A lone tryptophan sits beside a patch of leucine- and isoleucine-rich strands on our target, gamma-glutamylcyclotransferase from Betaentomopoxvirus. Facing this site is a helical, 68-residue minibinder.

Target: MYKYYFGYGANQNINYLIKRYNNYNFINYKIGIILNYSFKLCYSEIIDSVISTVVRDNNNIIYGVLYEISNEMLHLFDKQEHIDKNVYKRIKLPVIILSEEKIVEAYVYQAINDKDTRMASNFYIYKNIILDAVNNILDYPLWYKKYINYKFQDYYDNSNFYHNNLRT

Starting binder: MEDIEKEKKKLEKQYDKVIEKLKKKGKMTPKAILLIKAVRIVLKTDDEDGKWIELVPDQLKQLLEIIK

Structure prediction before any mutation:
Amino acid sequence: MYKYYFGYGANQNINYLIKRYNNYNFINYKIGIILNYSFKLCYSEIIDSVISTVVRDNNNIIYGVLYEISNEMLHLFDKQEHIDKNVYKRIKLPVIILSEEKIVEAYVYQAINDKDTRMASNFYIYKNIILDAVNNILDYPLWYKKYINYKFQDYYDNSNFYHNNLRT
Amino acid sequence: MEDIEKEKKKLEKQYDKVIEKLKKKGKMTPKAILLIKAVRIVLKTDDEDGKWIELVPDQLKQLLEIIK
């Protein structure tokens, strides 16, 4: 029995995902969008990492990679996303598959706390995994690629603002 | 059931009017084209509980903001 899973963060990087789980089924992906949500970066104190999330935003959409996964793979993603530690929660959202002109419900991981904007040491590695995917997905329009690149720059700029509390 | 189909037809008419305005103002941007396609897929999809149709009003607002 298979479930739909929507990867909008690091799991958009198919090569990263195949390598991590030694699972070539991830090559059988589709491109989808979720209406009324946007990509957001935040910091998780629980795992001391910059993470990505989706937030309700009626003025935006989010692109991602849609995978059909087994229940066993869903369990591994739950562990990776630290469901038991309340880093992420698993929700269902409608995903539009433009090439097939249809809608499916898919599992999406959403950060429980999305308000913390601290920097973490994983930032550049995390950014590179995501931007490697986003910049090379042909189905993503240029305005979306530019928008995601901007979100990483914006996060860097704003987190450095907190480091400037020291007087000269 | 029939209420959902009535609402779909109402939204389709509103949507066609917004599309005509976008064309006349030369505002058929890549994002506008994407939103138009996405909403048409939603309106064509069988929607037993009316859950998909609720996505449409916010997308019409987005398109109207492009027009100003």

Every structure and outcome here is a computational prediction, with no experimental measurement behind it. Each variant mutates the best design so far and is compared with it.

## Variant 1: I41N

The binder's Ile41, on helix 2, rests against target Ile96, Leu98, Glu101 and Lys102. Is I41N likely to hurt the interaction?

Prediction: Yes, badly. No reliable bound structure emerges, probably because a polar amide suits this greasy patch poorly.

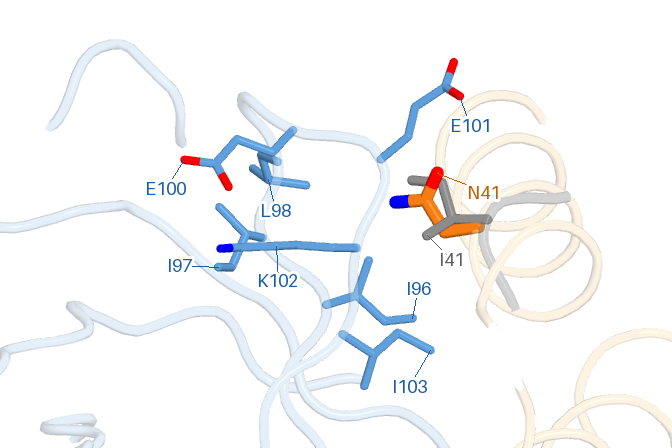
I41N near target Ile96, Leu98 and Glu101, with the old side chain gray, the new one orange and target residues blue. In every panel, a dashed line is a polar contact in that particular model; the discussion ignores those that don't recur across predictions.

## Variant 2: L34F

Also on helix 2, Leu34 touches target Ile33, Ile61, Tyr63 and Leu98. What does L34F do to the strength of the complex?

Prediction: It weakens it. The binder's placement becomes uncertain, and the rigid ring may be too bulky here.

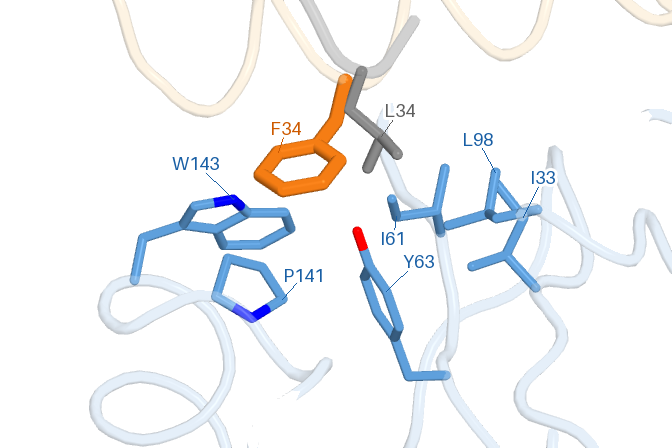
L34F near target Ile61, Tyr63 and Leu98.

## Variant 3: W52Y

Trp52, on the binder's helix 3, lies against target Pro94, Ile103 and Glu105. Does W52Y give better affinity?

Prediction: Yes, and this becomes the best design so far. Tyrosine keeps the packing on Pro94 and Ile103 and hydrogen-bonds to Glu105, which plausibly explains the gain.

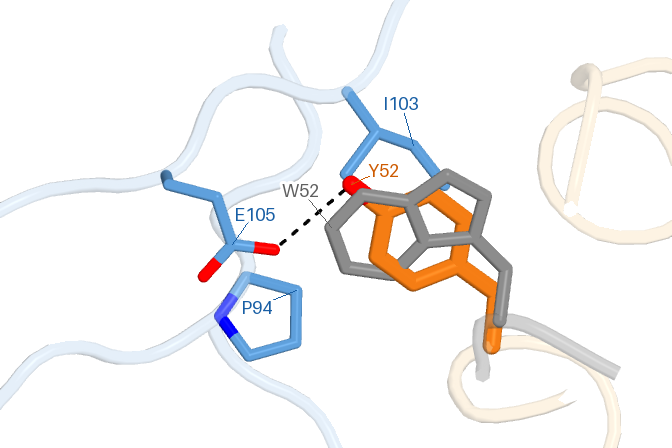
W52Y with target Pro94, Ile103 and Glu105.

## Variant 4: I41N, K44L, T45S

Just past the binder's Ile41, Lys44 forms a salt bridge with target Glu101, and Thr45 touches target Ile103. Is changing all three likely to hurt?

Prediction: Yes, severely, leaving no dependable complex. I41N did similar damage alone, so we learn little about its companions.

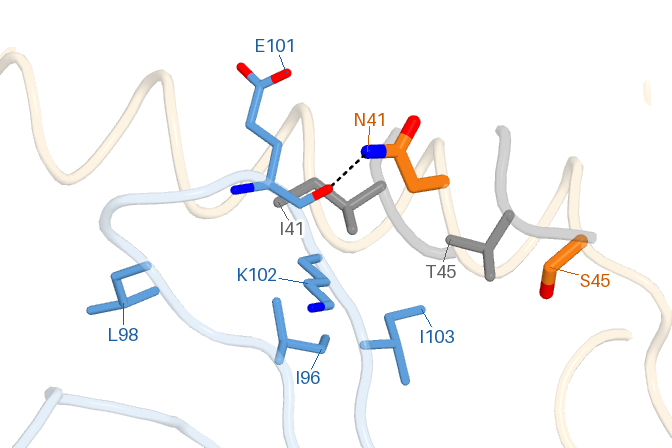
I41N and T45S near target Ile96, Glu101 and Ile103.

## Variant 5: K31L, K37Q, L55M

The binder's Lys31 leans on the target's tryptophan, Trp143. Lys37 hydrogen-bonds to the backbone of target Leu98, and Leu55 touches target Leu35. What do these mutations do to the complex's strength?

Prediction: Nothing notable, and they are set aside. The replacements preserve those contacts, and Met55 also reaches target Pro94.

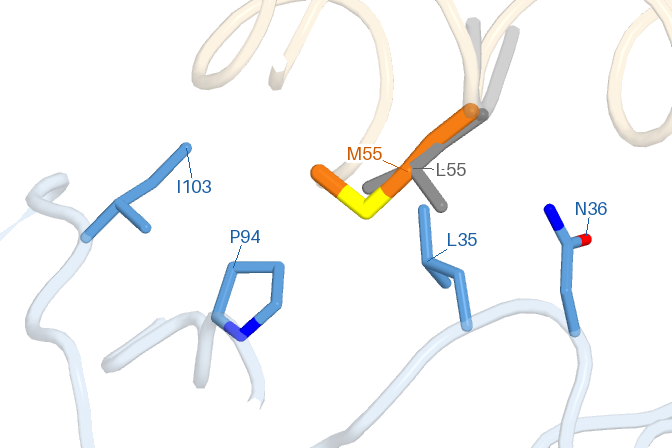
L55M near target Leu35 and Pro94.

## Variant 6: L34D, L55M, D58N

The binder's Leu34 now touches target Tyr63, Leu98 and Trp143, while Leu55 meets target Leu35 and Asp58 meets target Asn58. Does this trio improve affinity?

Prediction: Yes, and all three are carried forward. Asp34 hydrogen-bonds to target Tyr63, Met55 adds target Pro94, and both Met55's backbone and the new Asn58 hydrogen-bond to target Asn36. These polar links may help, though no single mutation can claim the gain.

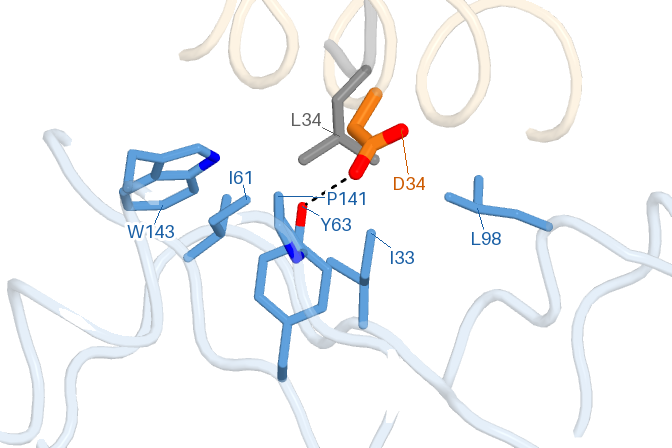
L34D near target Tyr63, Leu98 and Trp143.

## Variant 7: Q14E, Y15L, Q59T, E65K

The binder's Gln59 touches target Leu35 and hydrogen-bonds to target Asn36, while Gln14, Tyr15 and Glu65 have no lasting contacts. Are these mutations likely to hurt?

Prediction: No, they should help, and all four stay. Glu14 and Leu15 remain off the interface, and Thr59 only grazes it. Lys65 hydrogen-bonds to target Asn59, and the binder's Asn58 and Gln62 gain bonds to target Asn58. A better grip on this loop may outweigh the bonds lost at Asn36.

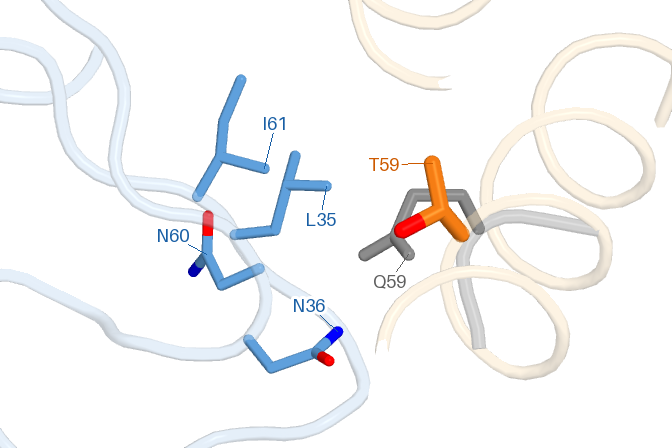
Q59T near target Leu35 and Asn36.

## Variant 8: P30Y, D34W, I41L, T59W

The binder's Pro30 and Thr59 make little or no contact, Asp34 bonds to target Tyr63, and Ile41 sits against target Ile96 and its neighbors. What do these replacements do to the complex's strength?

Prediction: They weaken it greatly, and no trustworthy arrangement appears. Three new aromatic side chains could crowd the interface, but the blame cannot be divided.

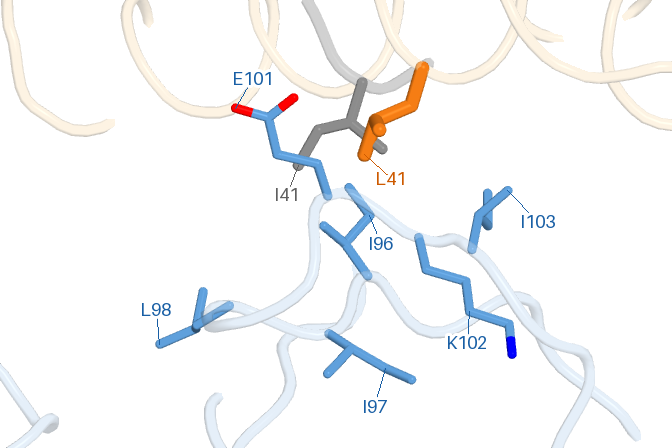
I41L near target Ile96, Leu98 and Ile103.

## Variant 9: Q62Y

The binder's Gln62 hydrogen-bonds to the backbone of target Asn58 and Asn60. Does Q62Y give better affinity?

Prediction: No, poorer affinity. Tyrosine merely rests on target Asn59, and its ring probably fits this loop less well than a slim amide.

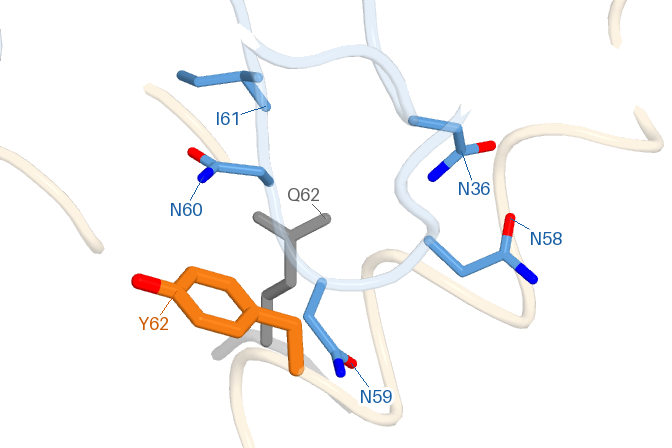
Q62Y near target Asn58, Asn59 and Asn60.

## Variant 10: I41V

The binder's Ile41 currently touches target Ile96, Leu98 and Glu101 through Ile103. Is I41V likely to hurt?

Prediction: No, binding probably stays the same, and Ile41 remains. Valine loses Leu98 but keeps the rest, suggesting that a smaller branched hydrophobe serves where asparagine does not.

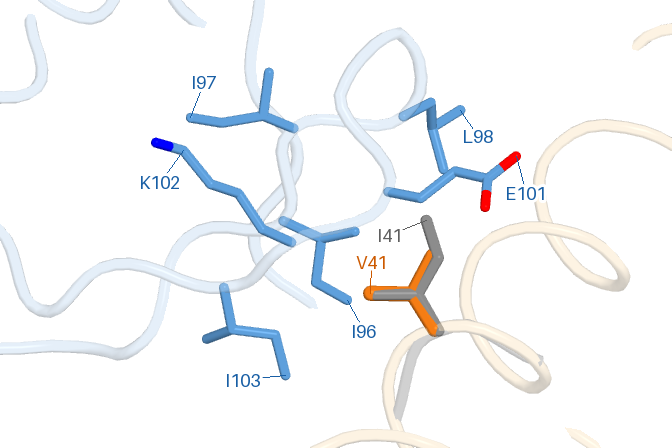
I41V near target Ile96, Leu98 and Ile103.

## Variant 11: K31M, K44R, Y52W, T59M

The binder's Lys31 touches target Trp143, Lys44 pairs with target Glu101, Tyr52 bonds to target Glu105, and Thr59 skims the surface. What does this set do to the complex's strength?

Prediction: It weakens it sharply. Met31 keeps Trp143 and Met59 meets target Leu35 and Asn36, but both glutamate links vanish, as do hydrogen bonds to the target's Asn58 loop. Together, those losses may explain the drop.

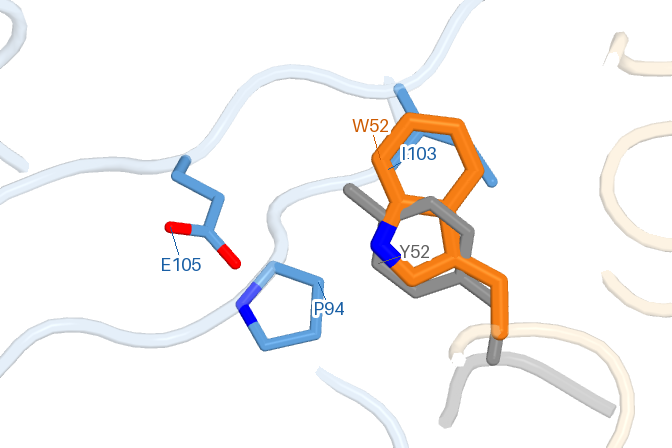
Y52W with target Pro94, Ile103 and Glu105.

## Variant 12: K23A

Lys23, on the binder's helix 1, has no stable target contact. Does K23A improve affinity?

Prediction: No, affinity is about equal, so Lys23 stays. Alanine makes no contact either.

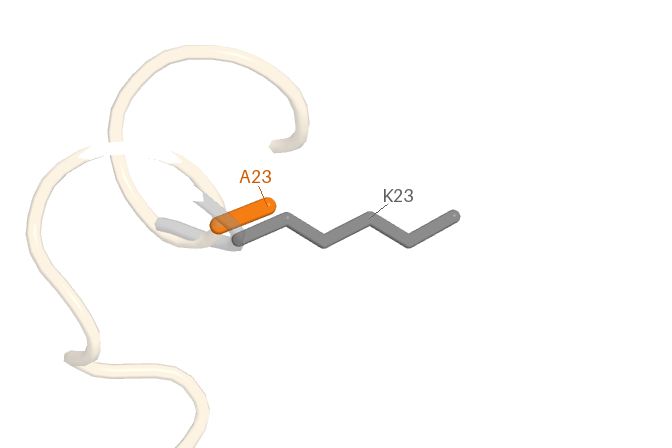
K23A, with no target residue close enough to draw.

## Variant 13: D3A

Asp3, near the binder's N-terminus, is also away from the target. Is D3A likely to hurt?

Prediction: No, the interaction probably stays the same. This distant charge seems unimportant to binding, and the mutation is not kept.

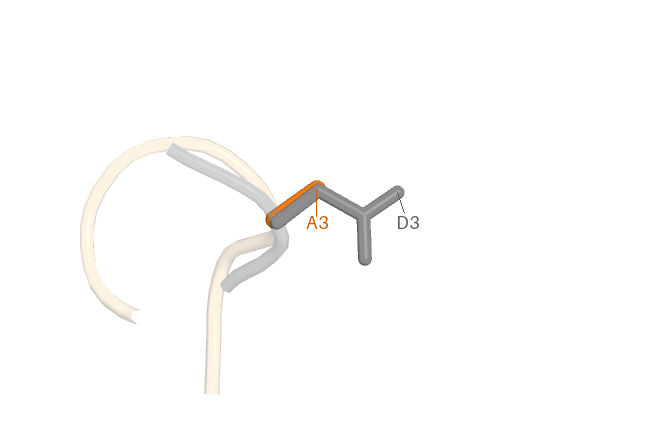
D3A, with no target residue in drawing range.

## Variant 14: K31M

The binder's Lys31 lies against target Trp143. What does K31M alone do to the complex's strength?

Prediction: Nothing notable, so Lys31 remains. Methionine covers the same ring, probably standing in for lysine's hydrocarbon stem. The binder's Gln62 loses its bonds to the target backbone, so those alone may not explain the Q62Y result.

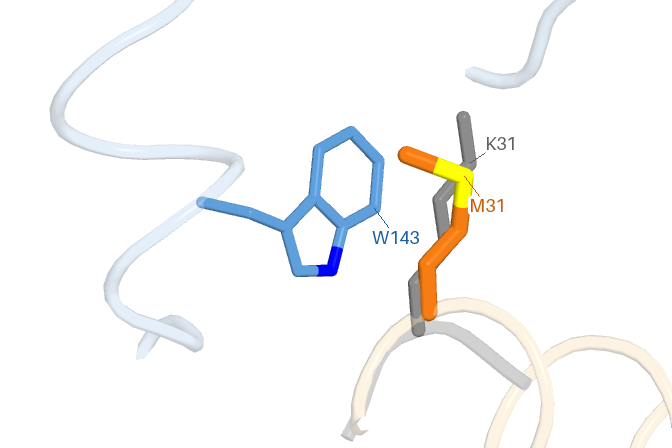
K31M beside target Trp143.

## Variant 15: K31F, A38F, K51Y, T59M

The binder's Ala38 nestles against target Leu35 and Ile96, and Lys51 pairs with target Glu105. Lys31 touches target Trp143, and Thr59 makes only glancing contact. Do these mutations improve affinity?

Prediction: No, affinity is far poorer. Phe31 keeps Trp143, while Phe38 and Met59 touch more of the target. However, Tyr51 trades its salt bridge for target Pro94, and the binder's Asp34 loses target Tyr63. The extra bulk may push neighbors out of place.

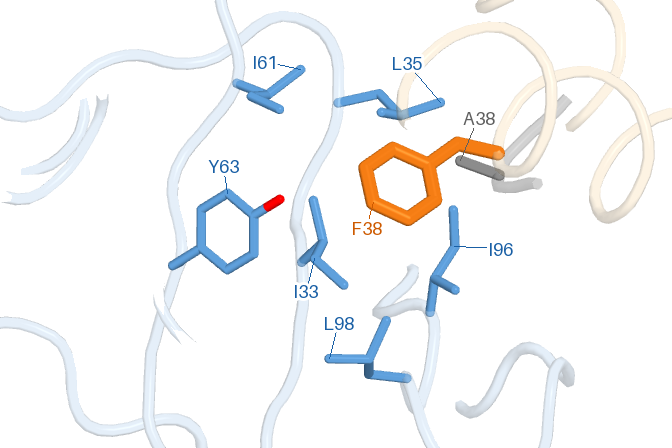
A38F among target Ile33, Leu35, Ile61, Tyr63 and Ile96.

## Variant 16: K31A, A38M, E54K

The binder's Lys31 and Ala38 sit as before, and Glu54 has no persistent contact. Is this combination likely to hurt?

Prediction: Yes, badly. Ala31 still touches target Trp143, and Lys54 brushes target Asn36. Met38 spreads across the hydrophobic patch, while the binder's Asp34 and Gln62 lose their hydrogen bonds. Crowding at position 38 is again a suspect, though never tested alone.

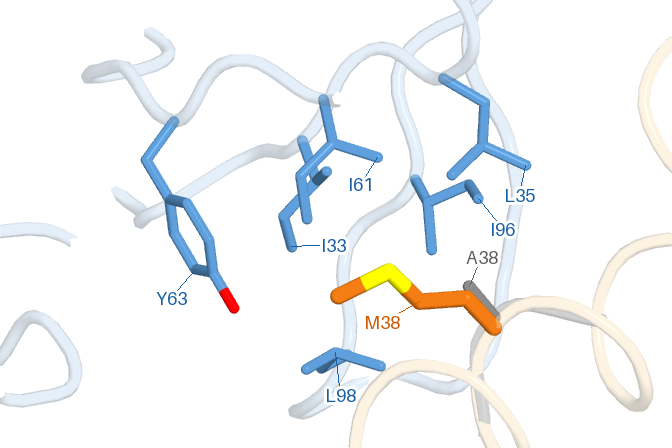
A38M among target Ile33, Leu35, Ile61, Ile96 and Leu98.

## Variant 17: T45V, M55L, N58A

The binder's Thr45 touches target Ile103, Met55 spans target Leu35 and Pro94, and Asn58 bonds to target Asn58. What do these mutations do to the complex's strength?

Prediction: Nothing notable, and none is kept. Val45 holds Ile103, Ala58 gives up the hydrogen bond, and Leu55 loses Pro94 but gains a backbone bond to target Asn36. The changes may offset one another.

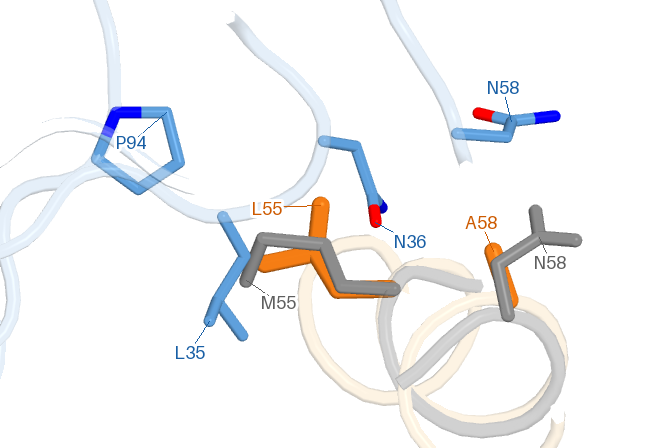
M55L and N58A near target Leu35, Asn36, Asn58 and Pro94.

## Variant 18: T45V

Thr45 sits in a binder loop against target Ile103. Does T45V alone improve affinity?

Prediction: No, affinity is about equal, and Thr45 stays. The similarly shaped valine makes the same contact, suggesting the hydroxyl matters little.

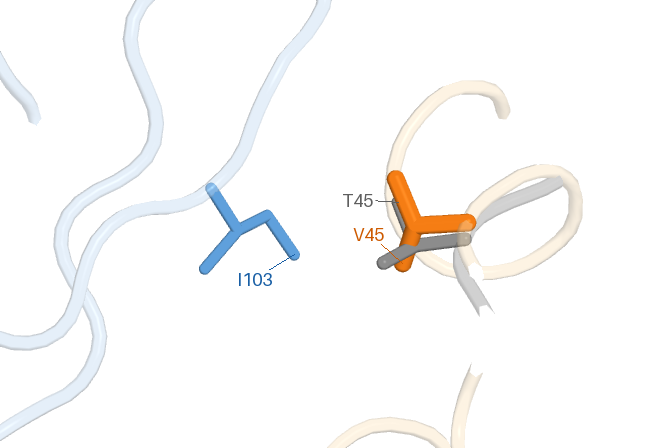
T45V beside target Ile103.

## What the target wants

The best design overall is variant 7, carrying Q14E, Y15L, L34D, W52Y, L55M, D58N, Q59T and E65K. Its modelled interface is confident, and it is predicted to bind far better than the start.

Final binder: MEDIEKEKKKLEKELDKVIEKLKKKGKMTPKAIDLIKAVRIVLKTDDEDGKYIEMVPNTLKQLLKIIK

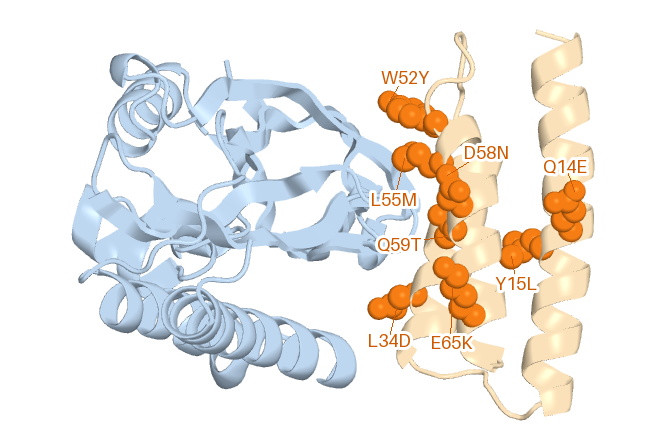
The final complex, with the target pale blue, the binder pale orange and side chains that differ from the start as orange spheres.

The predictions favor a compact hydrophobic center: isoleucine or valine at binder position 41 against target Ile96 and Ile103, with a small alanine at 38. Methionine or leucine at 55 covers target Leu35, and position 31 tolerates several side chains against target Trp143.

Around that center, they favor matched polar partners. Binder Tyr52, bonding to target Glu105, is the only improvement isolated by a single mutation. The best design also pairs its Asp34 with target Tyr63, its Lys44 and Lys51 with target Glu101 and Glu105, and its Gln62 and Lys65 with the target's asparagine loop.

The predictions argue against asparagine at binder position 41, aromatic rings at 34 or 62 and, less certainly, bulk at 38. On this surface, extra contacts do not appear to pay when they displace the polar links around them.